Engineer: The target is dUTP diphosphatase from an unclassified Corynebacterium.

Target sequence: MRITITLDPGALPPRQATPGAAAHDLHALTDATILPGRVAKIHTGVHLGLPDHHHAYILSRSGLASGGVWVANAPGLIDPDYRGEICVLLYNSTNYKYQIAAGDRVAQLQLPRCLHPEFAVVDELDETVRGSRGFGSTGTGQAVTVR

Starting minibinder: SSMAEARARARAIAKERGLDFDDYNVNGERDKNGNFYFFLYKNGDLYLLKLSGDKAELRKLEEVDPDDQ

A model of the two together, with the target as the first chain:
């Protein structure tokens, strides 16, 4: 799938966070300082052209989160029709100033695959080995498996 | 206490103070000291509910001018 983006001057494109992961790092466009117990709006200069029925999430990076600097609005949902700049709200839970330099990785962008199922209402679900034991359901029907 | 227990407590406290978790996107975090932070975000409004032991603090977080940081 191809996702179009535009970049403000000086912005870095999202980059894969780890091999095999769906997340991409977002980078700060400019320097910023986050005061203790405060939130700062971090500009990334990234704009997404999401297709219809696709959305994105903004998540904390584990390195920042373990150090007490969190994406306050995570998971930050980006609707498919949003064309504005992706900004990251970083909260500093520490007792000291936290410095962000331009180009620093400040959050992760995740683009999960959306399912658009048709639901078929049936009178009974299919029988399974598990049946109604524990938290299972009873009846007949065909389960849809998604990958 | 666990994150799930802290979240349930935070939900109840927020509701007592006029904020319903169901109206917000809620993110929970835990610091090294065992304090829990619940960020309630909707339409540019951001609240923090911090649980420190048996104490709870709810405040609105305002955007900080990058030049003043």
């Amino acid at each position: 799938m191809r996702i179009t983006i535009t970049l403000d001057p000086g912005a870095l494109p999202p980059r894969q966070a780890t091999p095999g992961a769906a997340a991409h790092d977002l980078h700060a466009l400019t320097d910023a300082t986050i005061l203790p117990g405060r939130v700062a709006k971090i500009h990334t200069g990234v704009h997404l052209g999401l297709p219809d029925h696709h959305h994105a999430y903004i998540l904390s990076r584990s390195g920042l989160a373990s150090g007490g600097v969190w994406v306050a609005n995570a998971p930050g949902l980006i609707d498919p029709d949003y064309r504005g700049e992706i900004c990251v709200l970083l909260y500093n839970s520490t007792n000291y100033k936290y410095q962000i330099a331009a180009g620093d990785r400040v959050a992760q962008l995740q683009l999960p695959r959306c399912l658009h199922p048709e639901f078929a209402v049936v009178d009974e679900l299919d029988e399974t080995v598990r049946g109604s034991r524990g938290f299972g359901s009873t009846g007949t029907g065909q389960a849809v498996t998604v990958r | 206490s666990s994150m799930a227990e802290a979240r349930a407590r935070a939900r109840a406290i927020a509701k007592e103070r006029g904020l319903d978790f169901d109206d917000y996107n809620v993110n929970g975090e835990r610091d090294k000291n065992g304090n829990f932070y619940f960020f309630l975000y909707k339409n540019g409004d951001l609240y923090l509910l911090k649980l420190s032991g048996d104490k709870a603090e709810l405040r609105k977080l305002e955007e900080v001018d990058p030049d003043d940081q």

Analyst: All structures and changes in binding here are computational predictions, with no measurement to confirm them.

Engineer: What does Asn25Arg/Glu63Tyr do in the binder?

Analyst: Predicted affinity increases, making this the working design. Glu63 touched only target Lys41, while the broader tyrosine also covers target Val39 and Leu89. Position 25 trades a hydrogen bond to the target's Pro75 backbone for packing on its Leu77, and binder Asn27 loses its bond to the target's Ala74 backbone. Added nonpolar contact may outweigh those losses.

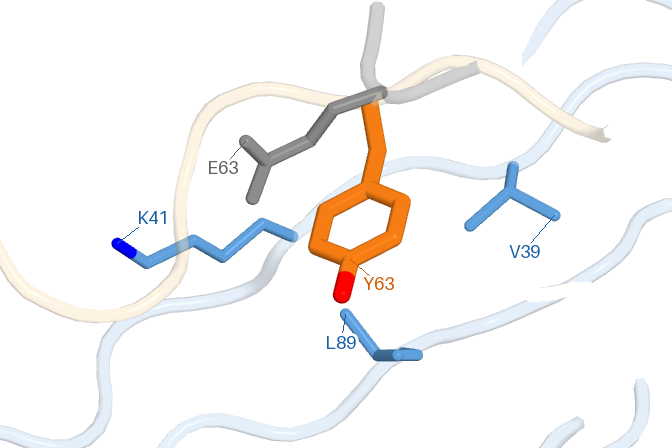
Glu63Tyr beside target Val39, Lys41 and Leu89, with the old side chain gray, the new one orange and target residues blue. The close-ups each come from a single predicted structure, whose polar contacts are dashed; the text goes by what most predictions agree on, which may be fewer bonds.

Engineer: Next round, Glu29Asp/Leu46Trp/Leu61Trp?

Analyst: The set is predicted to be very harmful, and no reliable binding pose emerges. Both leucines lay against target Val39, with Leu46 also reaching its Ala72 and Leu61 its Tyr91. Two tryptophans may overcrowd that patch, though shortening Glu29 beside target Trp70 could contribute.

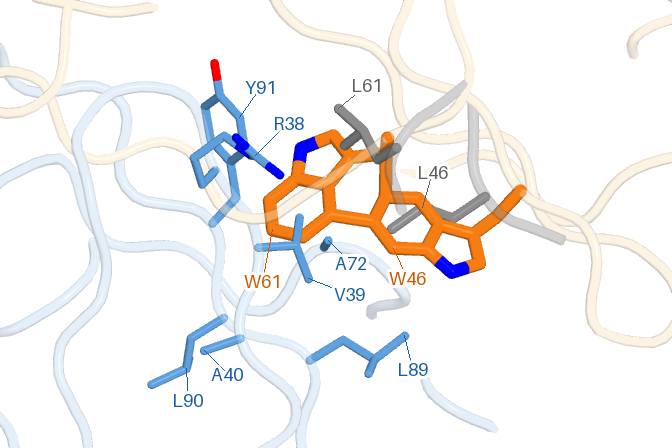
Leu61Trp and Leu46Trp overlaid on the earlier pose, near target Val39, Ala72 and Tyr91.

Engineer: How about Lys32Asp/Phe39Gln/Asp67Lys?

Analyst: Predicted affinity falls sharply, leaving the binder's placement uncertain. Phe39, on the second strand, sat against target Trp70, Ala72 and Tyr91, a nonpolar surface that glutamine probably suits poorly. The other two mutations affect loop residues that made little contact.

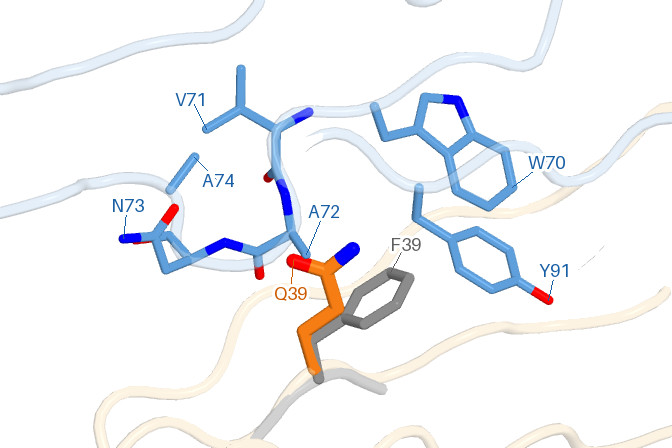
Phe39Gln overlaid on the earlier pose, near target Trp70, Ala72 and Tyr91.

Engineer: And Glu29Asp/Pro66Arg?

Analyst: This pair is predicted to be very harmful. Asp29 still meets target Trp70, but where Pro66 rested on the target's Lys41, arginine only grazes its His43. A positive charge near that lysine, or the shorter side chain at 29, might be responsible.

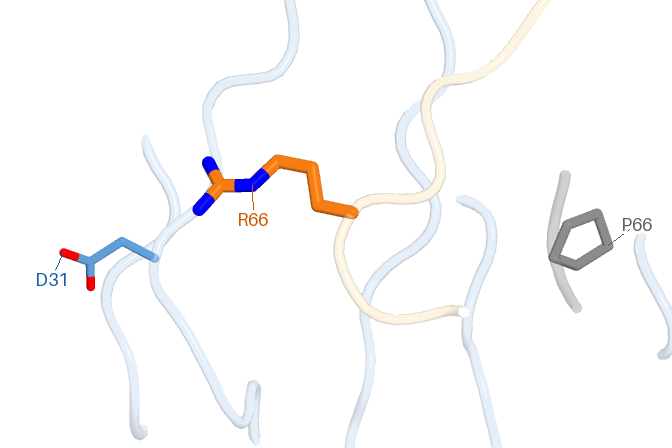
Pro66Arg with the target's Asp31, the old binder overlaid on the new pose.

Engineer: What comes of Tyr41Trp/Leu61Glu?

Analyst: Predicted affinity decreases. Tryptophan keeps the tyrosine's contacts with target Asn73 and Leu89, but Glu61 retains only target Val39, losing Tyr91. Binder Leu46 also leaves target Ala72, although binder Asn27 gains a hydrogen bond to that residue's backbone. A charge on this nonpolar patch is a plausible cost.

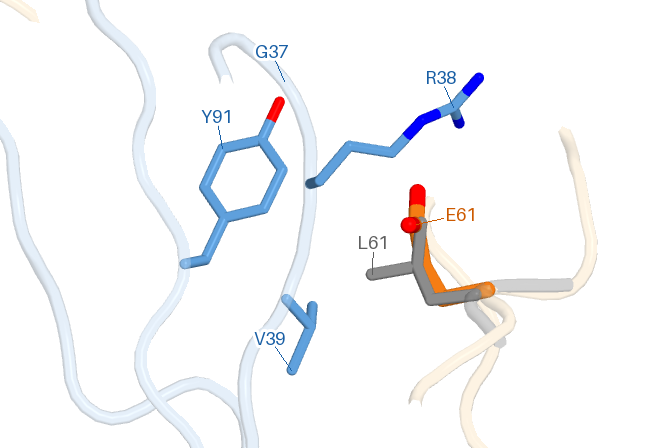
Leu61Glu near target Val39 and Tyr91.

Engineer: What about Lys32Ser/Pro66Glu?

Analyst: It is predicted to be harmless, with no real gain, so the working design stays. Serine gives up a faint contact with target Ser66, and Glu66 only brushes target Lys41. The proline's packing there appears dispensable.

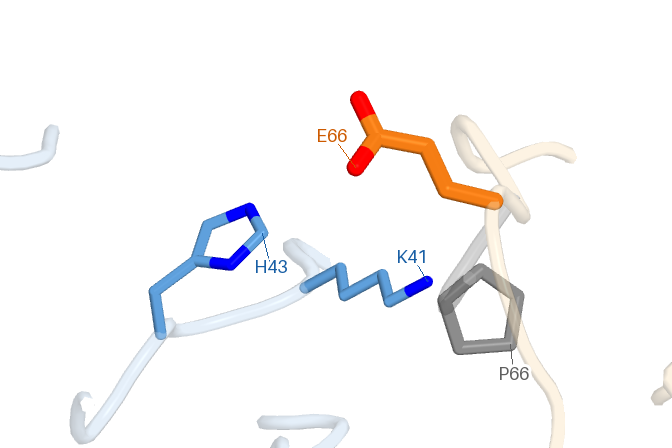
Pro66Glu near target Lys41 and His43.

Engineer: Then Glu29Tyr/Phe39Leu/Glu62His?

Analyst: Predicted affinity drops steeply, with no dependable pose. Glu62 was marginal, but Glu29 and Phe39 both bordered target Trp70. Leucine may not replace the flat aromatic face, or tyrosine may crowd the site.

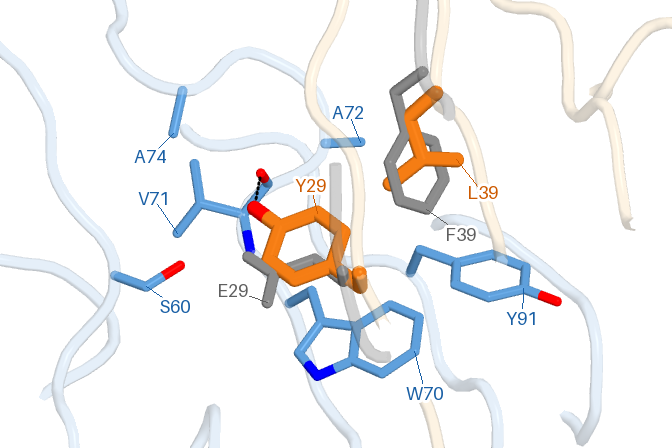
Phe39Leu and Glu29Tyr near target Trp70, Ala72 and Tyr91.

Engineer: How does Glu62Asn/Tyr63Thr fare?

Analyst: Predicted affinity is essentially unchanged, and neither mutation is kept. Position 62 still skims target Val39, while threonine loses the tyrosine's contacts with target Val39, Lys41 and Leu89. Binder Asn27 gains a bond to the target's Ala72 backbone, perhaps compensating. This cautions against crediting the first round to Tyr63 alone.

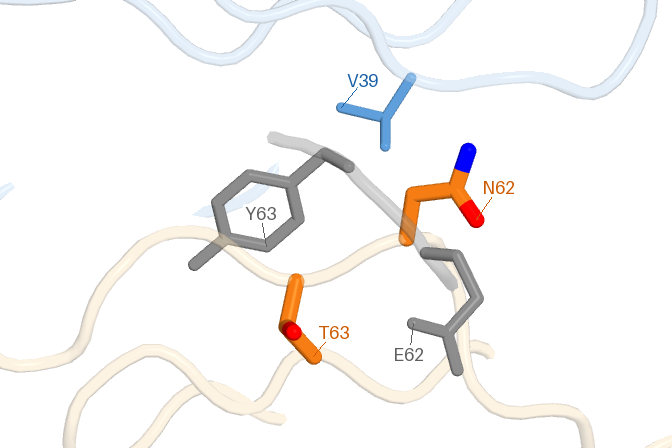
Tyr63Thr and Glu62Asn near target Val39, the old binder overlaid on the new pose.

Engineer: Next is Glu29Leu/Asp31Pro/Arg59Gln.

Analyst: That combination is predicted to be strongly harmful. Positions 29 and 31 stay on target Trp70, but Gln59 lacks arginine's hydrogen bond to the target's Gly37 backbone. Binder Tyr37 loses target Ser93, while binder Asn27 regains its bond to target Ala74. The missing arginine may matter, and proline could distort the first strand.

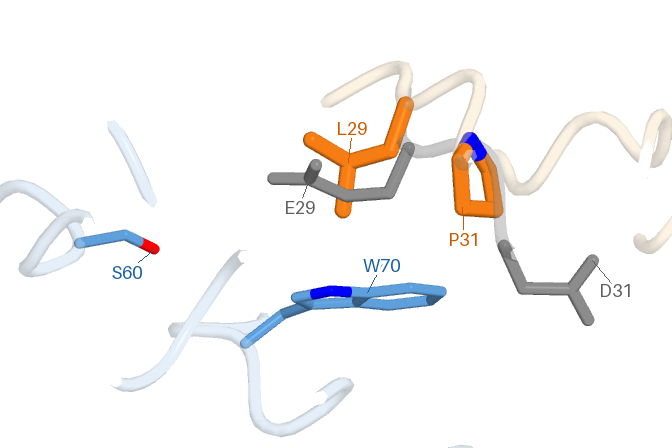
Glu29Leu and Asp31Pro near target Ser60 and Trp70.

Engineer: And Leu46Gln/Glu62Gln/Asp67Phe?

Analyst: A large decrease in affinity is predicted, and the binder finds no convincing placement. Of the three, only Leu46, on the third strand, had substantial contacts, with target Val39 and Ala72. A polar amide probably suits those nonpolar side chains badly.

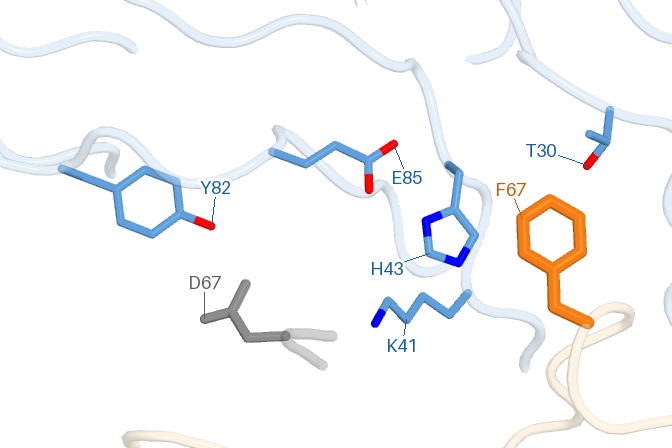
Asp67Phe overlaid on the earlier pose, near target Lys41, His43 and Tyr82.

Engineer: What happens with Arg30Lys/Tyr41Leu?

Analyst: Predicted affinity decreases greatly. Position 30 hardly touches target Trp70 either way, but Leu41 loses the tyrosine's hold on target Asn73 and Leu89, and binder Leu46 slips off target Ala72. Leucine seems to lack the ring's reach.

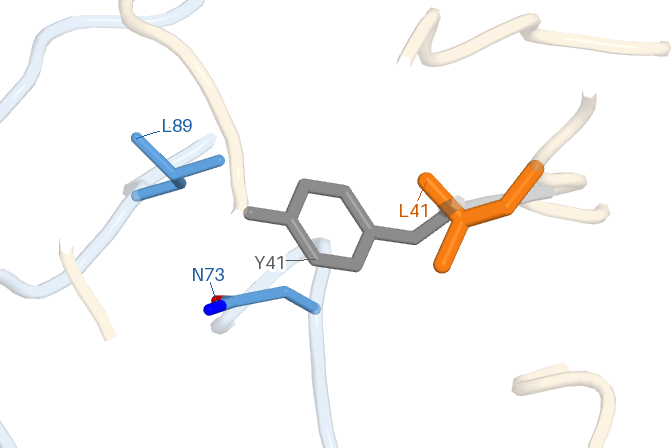
Tyr41Leu near target Asn73 and Leu89.

Engineer: What about Glu29Met/Asp45Glu/Val64Asp?

Analyst: The trio is predicted to be very helpful and becomes the working design. Met29 lies on target Trp70 as glutamate did, but a flexible, uncharged chain may suit the ring better. Position 45 remains without steady contact, and 64 still grazes target Lys41. Elsewhere, binder Asn27 bonds to the target's Ala72 backbone, and binder Gln69 settles against target Ile78 and Tyr82. No single mutation can be credited.

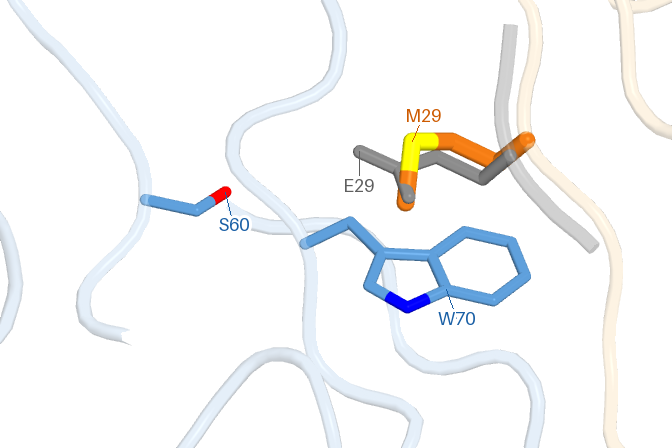
Glu29Met near target Ser60 and Trp70.

Engineer: From there, Tyr37Arg/Tyr41Glu?

Analyst: Predicted affinity plunges, and no trustworthy pose remains. Tyr37 covered target Trp70, Tyr91 and Ser93, while Tyr41 covered target Asn73 and Leu89. Replacing both rings with charged groups probably strips away much of the second strand's packing.

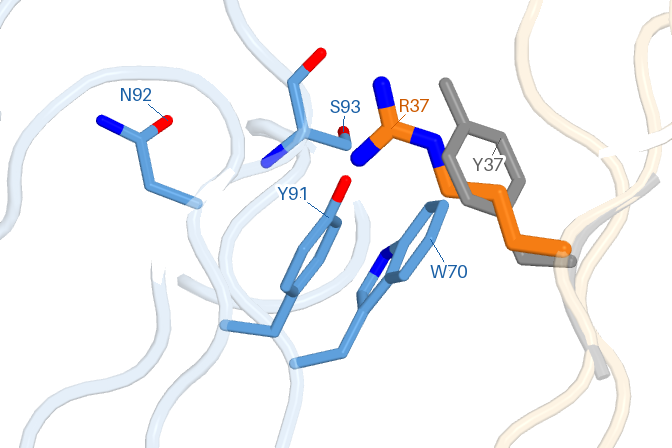
Tyr37Arg overlaid on the earlier pose, near target Trp70, Tyr91 and Ser93.

Engineer: And Asn27Ile/Leu46Ala/Tyr63Phe?

Analyst: Together they are predicted to be very harmful, leaving the pose unresolved. Isoleucine's side chain cannot reproduce Asn27's hydrogen bonds to the backbone of target Val71 and Ala72, and alanine likely leaves a gap beside target Val39. Phe63 removes only a hydroxyl, making it a less likely cause.

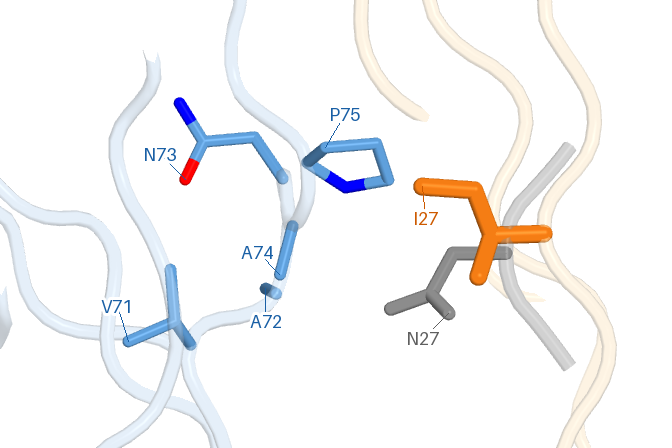
Asn27Ile near target Val71, Ala72 and Ala74.

Engineer: How does Met29Trp/Glu62His turn out?

Analyst: Predicted affinity is much lower. Tryptophan extends beyond target Trp70 to its Ser60 and Ala65, and position 62 stays peripheral. However, binder Asn27 loses its bond to target Ala72, and binder Gln69 loses target Ile78. The larger ring may shift the binder, sacrificing contacts elsewhere.

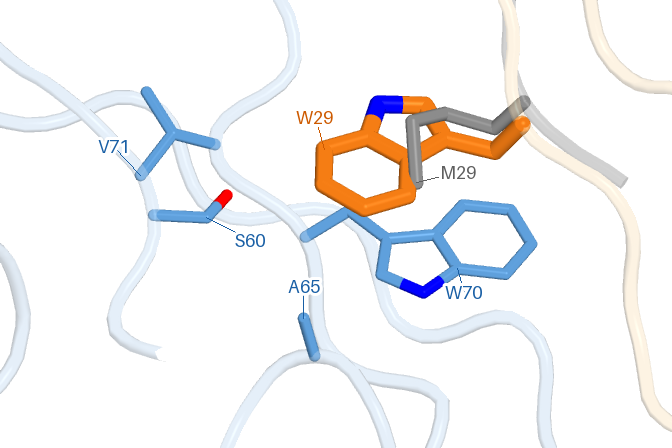
Met29Trp near target Ser60, Ala65 and Trp70.

Engineer: What does Arg59Lys/Gln69Arg do?

Analyst: It is predicted to be strongly harmful. Lys59 loses the bond to target Gly37. Gln69 nestled against target Ile78, Tyr82, Ile86 and Cys87, bonding to the Cys87 backbone, whereas arginine forms salt bridges with target Asp8 and Glu85. The tail rearranges too: binder Asp64 pairs with target Arg38, and binder Asp65 switches from target Lys41 to His43. The new charge pairs apparently cannot repay the losses.

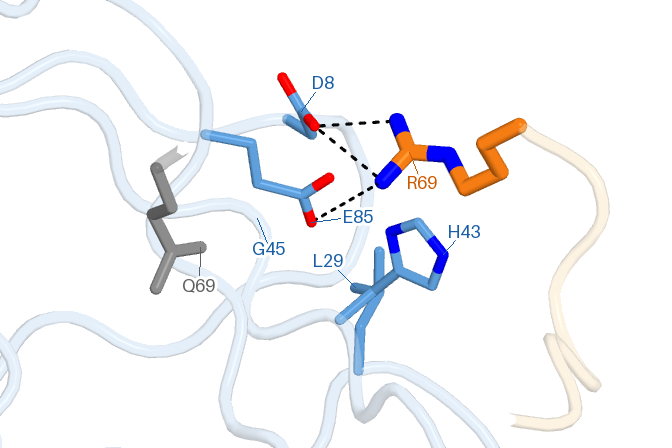
Gln69Arg near target Asp8 and Glu85, the old binder overlaid on the new pose.

Engineer: Which design is best overall?

Analyst: The one carrying Asn25Arg/Glu29Met/Asp45Glu/Glu63Tyr/Val64Asp, with a confident modelled interface and much higher predicted affinity than the start.

Final sequence: SSMAEARARARAIAKERGLDFDDYRVNGMRDKNGNFYFFLYKNGELYLLKLSGDKAELRKLEYDDPDDQ

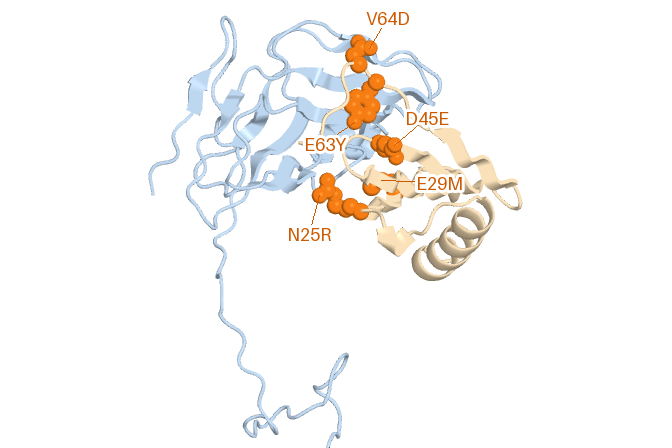
The final complex, with the target pale blue, the binder pale orange and side chains changed from the start as orange spheres.

Engineer: So what does this target want from a binder?

Analyst: The predictions favor covering its largely nonpolar surface of Val39, Trp70, Ala72, Leu89 and Tyr91. On the binder, that means aromatic rings at 37, 39 and 41, leucines at 46 and 61, and methionine at 29. They also favor Asn27, Arg59 and Gln69, which hydrogen-bond to the target's backbone. Binder positions 32, 62 and 63 tolerate some substitutions, and 66 accepts glutamate.

They disfavor polar or charged replacements in the central patch, smaller side chains at 41 or 46, bulky rings at 29, and trading backbone hydrogen bonds for salt bridges. Since every round combines mutations, each of these preferences is an inference.